Nanobody substitutions against a PaaI-like thioesterase

The target is the acyl-coenzyme A thioesterase PaaI-like protein from Marinicella.

Target sequence: MTQSKAAAGQRLYHYWQKLHNKPLGPWLFNKILALHVPYSGSIKAQVKLLEPGRCEVLLPYRRANTNHLNSVHALATANLGEMAGGLAMLTGLGDTVRGIVTRIDTEYLKKARGNLIAKADVAIPTVTEDKTEYRVRTHIFDADGDEVTRVTVTWLLSPTQ

Starting nanobody, numbered sequentially rather than by an antibody scheme: EVQLVESGGGLVQAGGSLRLFCAASGFTISRYIIAWLRQAPGKRREWVALIAPDGDTNYADSVKDRFTISRDNAKNTVSLQMNSLKPEDTAIYFCARFGGKEGILWGQGTQVTVSS

Structure prediction before any mutation:
Amino acid sequence: MTQSKAAAGQRLYHYWQKLHNKPLGPWLFNKILALHVPYSGSIKAQVKLLEPGRCEVLLPYRRANTNHLNSVHALATANLGEMAGGLAMLTGLGDTVRGIVTRIDTEYLKKARGNLIAKADVAIPTVTEDKTEYRVRTHIFDADGDEVTRVTVTWLLSPTQ
Amino acid sequence: EVQLVESGGGLVQAGGSLRLFCAASGFTISRYIIAWLRQAPGKRREWVALIAPDGDTNYADSVKDRFTISRDNAKNTVSLQMNSLKPEDTAIYFCARFGGKEGILWGQGTQVTVSS
């Protein structure tokens, strides 16, 4: 199970705040993100907006991310949704909460073609007890504005102290 | 102990070339994003060029097509080839490592001076 510490999310948000408005900053931020989560880096997603509780991520069309029918692979869209939802939540939790993913549910609503954008808007939970379950939903859209994939990630959250 | 040490700076005439080197000790340079930045007198430090572990690179517009960043994994170094140098390229050039848990690691810098 992949465990994400709130300190890592807060450090990434700090990088975003310093970098997103600089000429080379977005590029550097996305490379730093890929260092922290190499598997997620493999899909070459690009964070476009990051705030506590909110994240938008562009997945540019790439042949390497496609299935045999030239649609974006189901696992690439699941990873995209998990990434956007996780960043939205973890950037809002501060460094006093840790979490681990226990379930990913993905609904495939339309064939995923071309560039995709994942949008997550997450109410930040107050975590006072160990093993608090929290669900995060991310919506993924194609260039026509149609929702192609919906990803729900179940987190198990605990205070760090 | 982790360090970055720059070398190759000096005085060169406008239109000339220099190659800077950034040597890493105490860590594997190919595992991190490595950047060259520069600071001219009285100015803020600015980006020059970056290389990521996957080999992807990026450049400031002011040096694009004149400067090339590259990495030699066997020597644990990153270099900056600087061609068609201009007086406005005069600065202290710094190597930096991004993506480490302890923040940004900076080298000491090497002076590049381009005379007209």
């Amino acid at each position: 199970m992949t465990q994400s510490k709130a300190a890592a999310g807060q450090r990434l948000y700090h990088y975003w705040q310093k970098l997103h408005n600089k000429p080379l900053g977005p590029w550097l931020f996305n490379k730093i993100l890929a260092l922290h989560v190499p598997y997620s880096g493999s899909i070459k997603a690009q964070v476009k907006l990051l705030e506590p509780g909110r994240c938008e991520v562009l997945l540019p069309y790439r042949r390497a991310n496609t299935n045999h029918l030239n649609s974006v692979h189901a696992l690439a869209t699941a990873n995209l949704g998990e990434m956007a939802g996780g960043l939205a939540m973890l950037t809002g939790l501060g460094d006093t909460v840790r979490g681990i993913v226990t379930r990913i549910d993905t609904e495939y609503l339309k064939k995923a073609r071309g560039n995709l954008i994942a949008k997550a808007d997450v109410a930040i939970p107050t975590v006072t007890e160990d093993k608090t379950e929290y669900r995060v939903r991310t919506h993924i859209f194609d260039a026509d504005g149609d929702e192609v994939t919906r990803v729900t990630v179940t987190w198990l959250l605990s205070p760090t102290q | 102990e982790v360090q970055l040490v720059e070398s190759g700076g000096g005085l060169v005439q406008a239109g000339g070339s220099l190659r800077l080197f950034c040597a890493a000790s105490g860590f594997t340079i190919s595992r991190y994003i490595i950047a060259w930045l520069r600071q001219a007198p009285g100015k803020r430090r600015e980006w020059v060029a970056l290389i990521a572990p996957d080999g992807d690179t990026n450049y400031a517009d002011s040096v694009k097509d004149r400067f090339t960043i590259s990495r030699d994994n066997a020597k644990n170094t990153v270099s900056l080839q600087m061609n068609s140098l201009k007086p406005e390229d005069t600065a202290i050039y710094f190597c930096a490592r991004f993506g480490g848990k302890e923040g940004i690691l900076w080298g000491q810098g090497t002076q590049v001076t381009v005379s007209s």

All structures and binding outcomes here are computed predictions, not measurements.

What do the binder substitutions Pro53→Asp/Gly103→Tyr do to the starting design?

Result: The model finds this variant more likely to bind, so it becomes the reference for subsequent substitutions. Asp53 keeps proline's contact with target Leu35. Gly103 only grazes the target, whereas Tyr103 rests against its His14 and Tyr15. Target Tyr15 also gains backbone hydrogen bonds from binder Tyr103 and Gly99. The added aromatic surface may help, but neither substitution is tested alone.

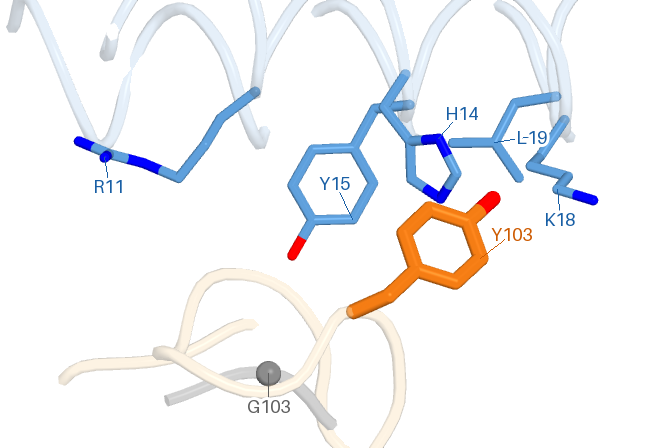
Gly103→Tyr near target His14 and Tyr15, with the old residue gray, the new orange and target residues blue. Each close-up shows one of several predicted models, with close polar atoms joined by dashes; the text follows the consensus of the predictions, so the two can differ.

How does Asp53→Glu/Gly99→Phe compare with this reference?

Result: Predicted binding becomes far less likely. In the reference, Asp53 touches target Leu35 and Gly99 bonds to target Tyr15; the variant cannot be placed reliably. A ring may not fit where glycine's backbone approaches the target, though Glu53 could also contribute.

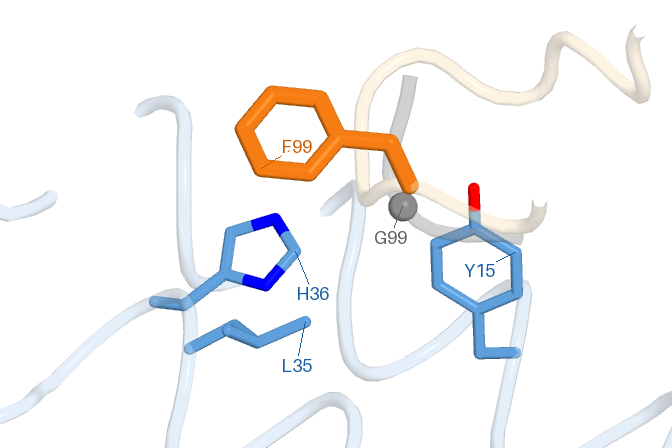
Gly99→Phe beside target Tyr15, Leu35 and His36.

What follows from Asp56→Glu/Asn58→Pro/Gly100→Phe?

Result: This variant is more likely to bind, by the model, and becomes the reference. Where Gly100 hardly reaches the target, Phe100 lies against its Ala8, Arg11, Leu12 and His36. Glu56 keeps the salt bridge to target Lys31 and adds a hydrogen bond to target Trp27, which position 58 still touches. Binder Tyr103 loses its contacts. Burying the new ring plausibly compensates, although credit cannot be divided among the three substitutions.

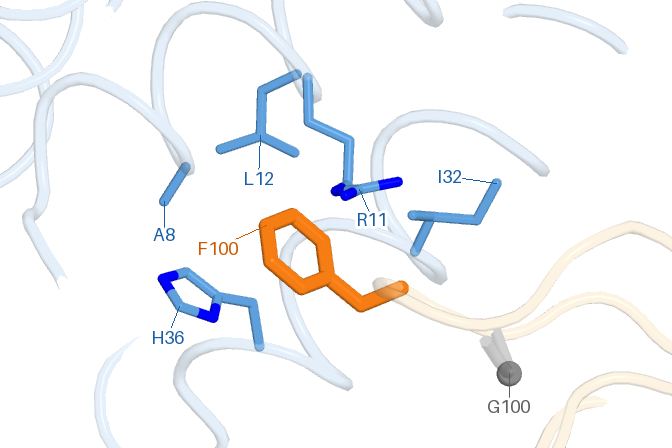
Gly100→Phe among target Ala8, Arg11, Leu12 and His36, with the old binder overlaid on the new pose.

Does Phe98→Ile change anything?

Result: The modelled chance of binding is about the same, and the reference stays. Ile98 keeps the contact with target Leu28 and adds Ile32, while binder Trp47 and Leu50 each lose an interaction. A branched hydrophobic side chain apparently can replace the ring here.

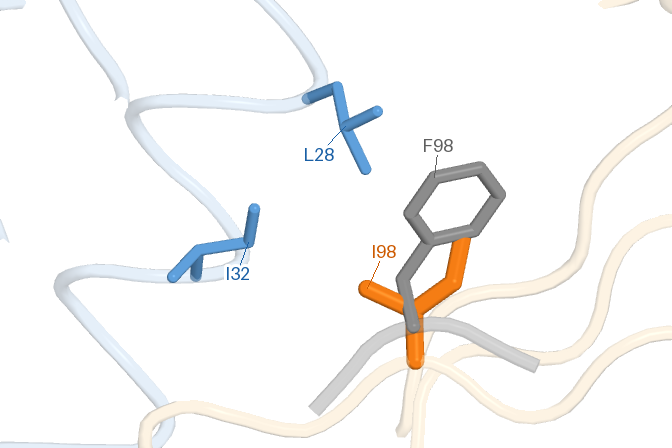
Phe98→Ile beside target Leu28 and Ile32.

How does Arg31→Thr/Ile33→Val/Glu56→Gln fare?

Result: The model makes binding much less likely and finds no dependable arrangement. Binder Arg31 is peripheral, but Ile33 sits against target Leu28, Lys31, Ile32 and Leu35. Valine shortens that hydrophobic side chain, and glutamine removes a charge paired with target Lys31. Either loss could matter.

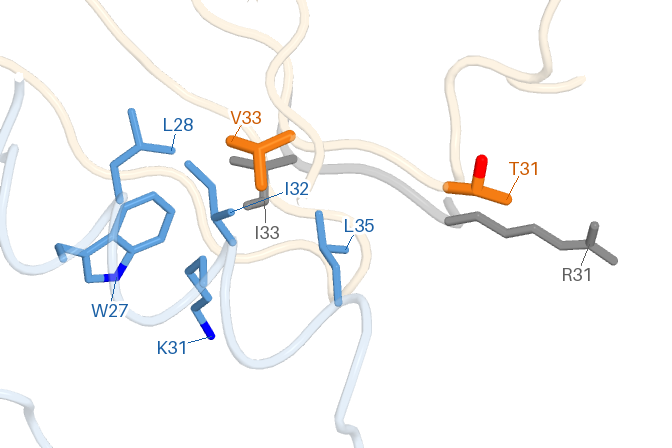
Ile33→Val and Arg31→Thr near target Leu28, Lys31, Ile32 and Leu35.

What about Ile33→Phe/Asp53→Pro/Phe100→Pro?

Result: This combination is far less likely to bind, by the model. Phe33 retains isoleucine's contacts and adds target Trp27, but Pro53 only brushes target Leu35. Pro100 touches target Leu35 and His36, giving up Ala8, Arg11 and Leu12. Losing the ring at 100 is one plausible cause.

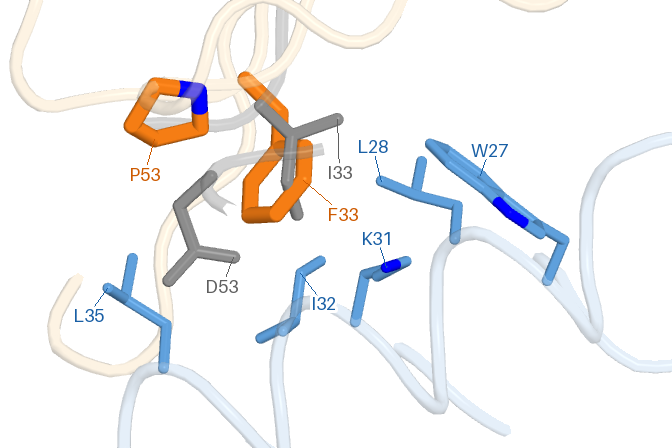
Ile33→Phe and Asp53→Pro near target Trp27, Lys31 and Leu35.

What happens with Ile33→Asp/Ala52→Trp?

Result: The predicted likelihood of binding falls sharply, with no trustworthy complex. Aspartate brings charge to the largely nonpolar helix face that Ile33 covers. Tryptophan may be too large where Ala52 meets target Trp27 and Lys31.

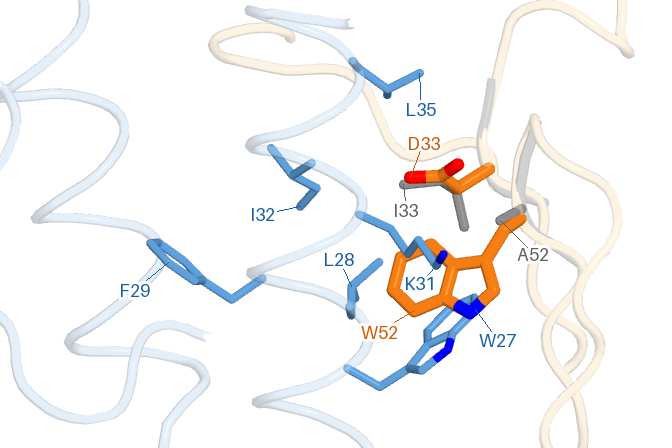
Ile33→Asp/Ala52→Trp overlaid on the earlier pose, near target Trp27, Leu28, Lys31 and Ile32.

And Ile33→Trp alone?

Result: Binding is much less likely in the model, which cannot settle on a placement. Isoleucine fits against target Leu28, Lys31, Ile32 and Leu35, and the larger indole probably crowds that helix. Hydrophobicity alone seems insufficient here.

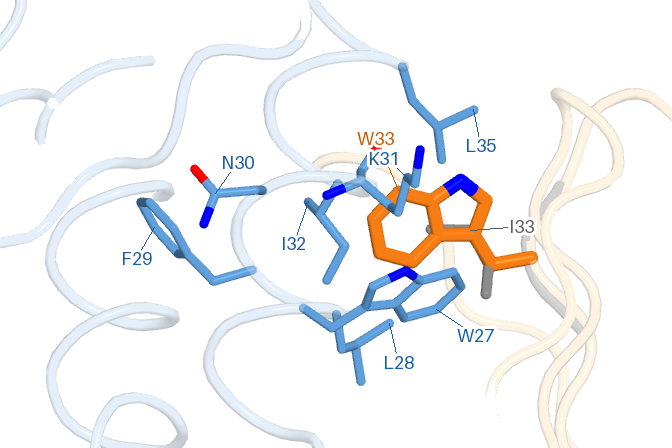
Ile33→Trp overlaid on the earlier pose, against target Leu28, Lys31, Ile32 and Leu35.

What is the effect of Ala52→Met/Phe100→Asp/Lys101→Glu?

Result: By the model, this variant is far less likely to bind, and its position is uncertain. Lys101 scarcely touches target Arg11 in the reference. Acidic residues might seem suited to that arginine, but Asp100 sacrifices the ring that also covers target Ala8, Leu12 and His36. Met52 may additionally crowd target Trp27.

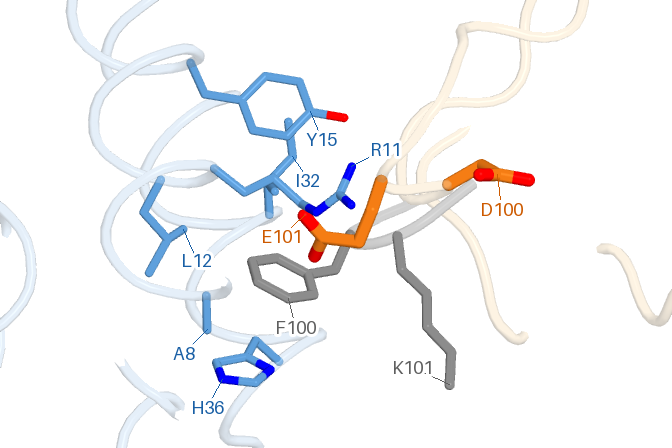
Phe100→Asp and Lys101→Glu overlaid on the earlier pose, near target Arg11, Leu12 and His36.

Where does Glu56→Lys/Tyr59→Leu/Phe100→Leu lead?

Result: Modelled prospects for binding drop steeply, leaving no reliable contacts to inspect. Lys56 puts a positive charge where glutamate pairs with target Lys31, suggesting repulsion. Leu100 offers less surface than phenylalanine, while Tyr59 has little contact with target Leu24 to lose.

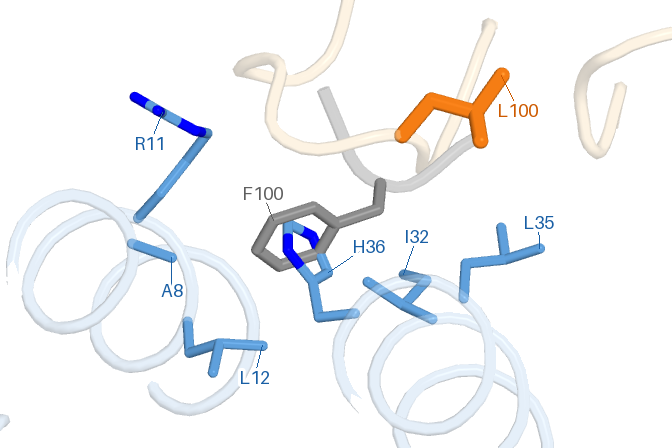
Phe100→Leu among target Ala8, Arg11, Leu12 and His36.

How does the model judge Asp53→Ile/Gly99→Met/Phe100→Trp?

Result: It judges binding far less likely and gives no convincing complex. Gly99 bonds to target Tyr15 and Phe100 fits beside target Leu12, so enlarging both may overfill that space. The effect of Ile53, at the position touching target Leu35, cannot be separated.

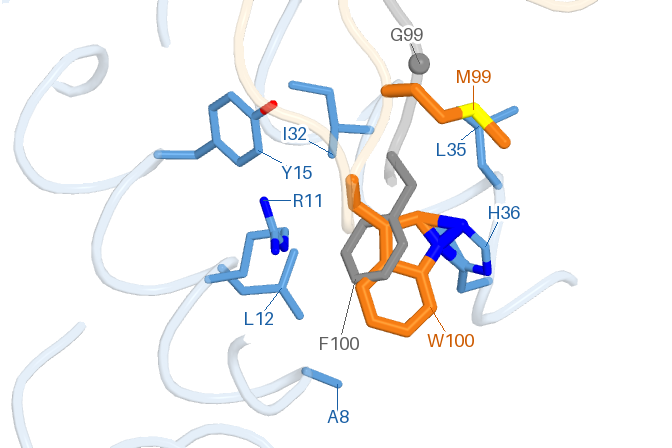
Phe100→Trp and Gly99→Met near target Leu12, Tyr15 and His36.

What does Pro58→Ser do?

Result: It leaves the nanobody much less likely to bind, by the model. Serine still touches target Trp27, but binder Trp47 loses its hydrogen bond to the target's Pro23 backbone, and binder Asp54 its salt bridge to target Lys44. Proline's rigidity may position its neighbours, though these changes hardly explain so large a drop.

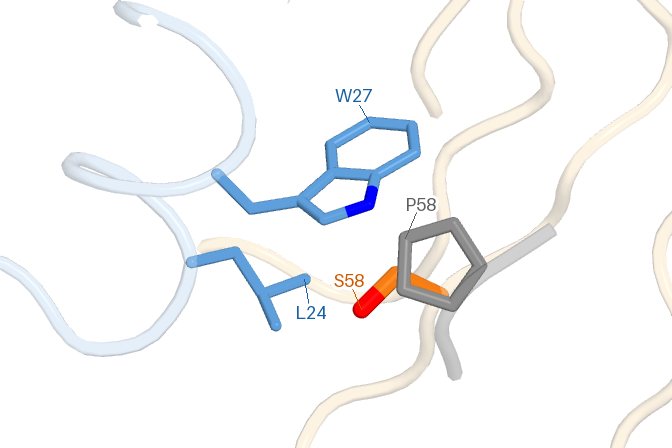
Pro58→Ser beside target Leu24 and Trp27.

What comes of Phe98→Tyr?

Result: Binding is predicted to be more likely, and this variant becomes the reference. Tyr98 keeps target Leu28 and reaches Ile32. Binder Trp47 trades its hydrogen bond for packing against target Leu19, Lys22 and Pro23. Since isoleucine at 98 also reaches target Ile32 without benefit, the gain may come from this wider adjustment.

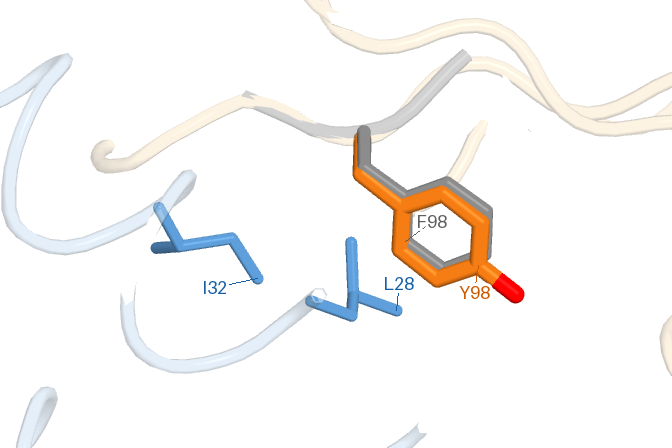
Phe98→Tyr beside target Leu28 and Ile32.

How does Tyr98→Asn compare?

Result: The model rates it far less likely to bind and cannot place it with confidence. Small, polar asparagine probably covers target Leu28 and Ile32 poorly, lacking the nonpolar surface of tyrosine, phenylalanine or isoleucine.

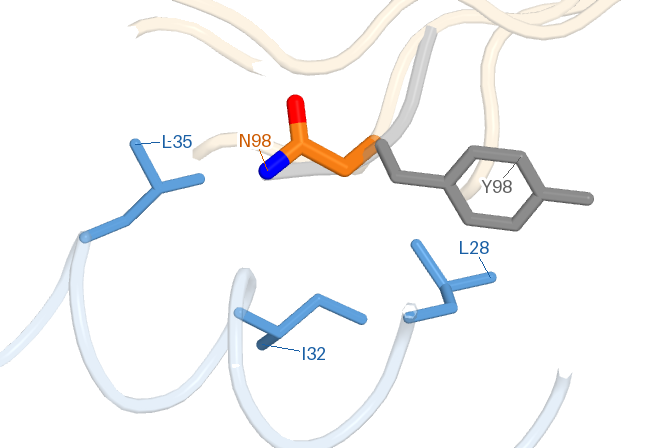
Tyr98→Asn overlaid on the earlier pose, near target Leu28, Ile32 and Leu35.

What happens with Leu50→Tyr/Pro58→Ile/Tyr98→Met?

Result: The computed likelihood of binding is much lower. Position 50 loses target Leu24 as position 58 gains it. Met98 keeps target Leu28 but not Ile32, and binder Ile33 and Trp47 also shed contacts. The substitutions preserve hydrophobic character, so shape or rigidity may be responsible.

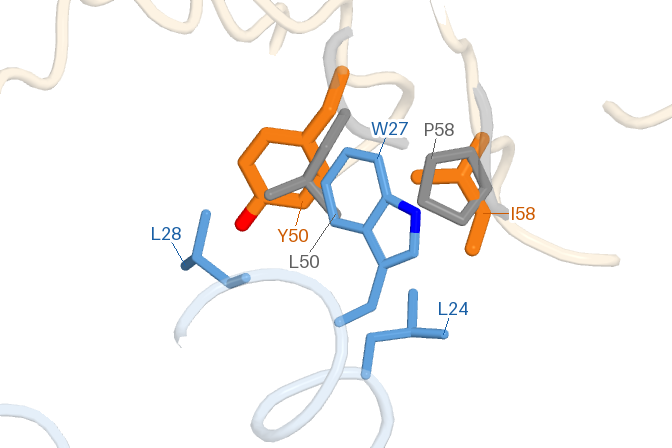
Leu50→Tyr and Pro58→Ile near target Leu24, Trp27 and Leu28.

What does Ala52→Asn do on its own?

Result: It makes binding far less likely, by the model, with no credible placement. Alanine's methyl group sits against target Trp27 and Lys31. Variants carrying tryptophan or methionine here fare similarly, consistent with limited room, although only asparagine is tested alone.

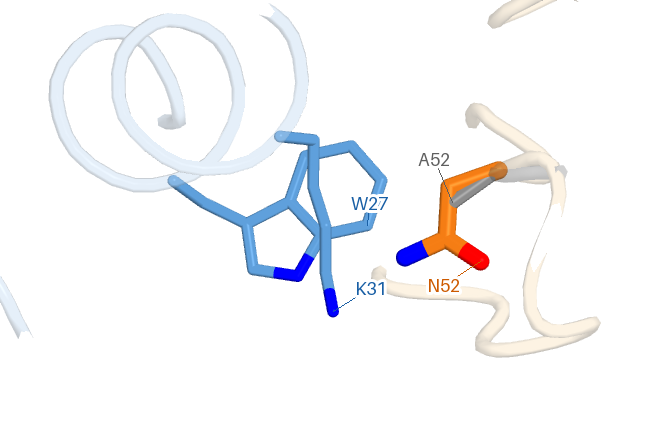
Ala52→Asn overlaid on the earlier pose, beside target Trp27 and Lys31.

The best design carries Pro53→Asp/Asp56→Glu/Asn58→Pro/Phe98→Tyr/Gly100→Phe/Gly103→Tyr. By the model, it is far more likely to bind than the start, and its interface is confidently predicted.

Final sequence: EVQLVESGGGLVQAGGSLRLFCAASGFTISRYIIAWLRQAPGKRREWVALIADDGETPYADSVKDRFTISRDNAKNTVSLQMNSLKPEDTAIYFCARYGFKEYILWGQGTQVTVSS

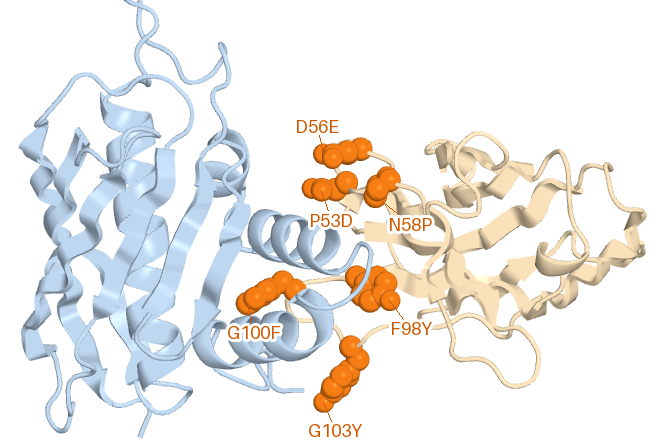
The final complex, with the target pale blue, the binder pale orange and changed side chains as orange spheres.

The predictions favor a closely fitted hydrophobic surface over the target's Leu24, Trp27, Leu28, Ile32 and Leu35. The binder supplies it through medium-sized aliphatic Ile33 and Leu50, framework Trp47, and a substantial, largely nonpolar side chain at 98, where tyrosine does best among those tried. Binder Phe100 extends this surface to target Ala8, Arg11, Leu12 and His36, while acidic residues at binder positions 54 and 56 pair with target Lys31, the former also with Lys44. Support for these last three positions comes from contacts and combined substitutions rather than isolated tests.

The predictions also favor keeping the binder's small Ala52 and rigid Pro58, and probably Gly99 with its backbone bond to target Tyr15. They argue most directly against tryptophan at 33, asparagine at 52 or 98, and serine at 58. More tentatively, they discourage other replacements of Ile33 or Phe100, added bulk at 99, and removing the negative charge at 56.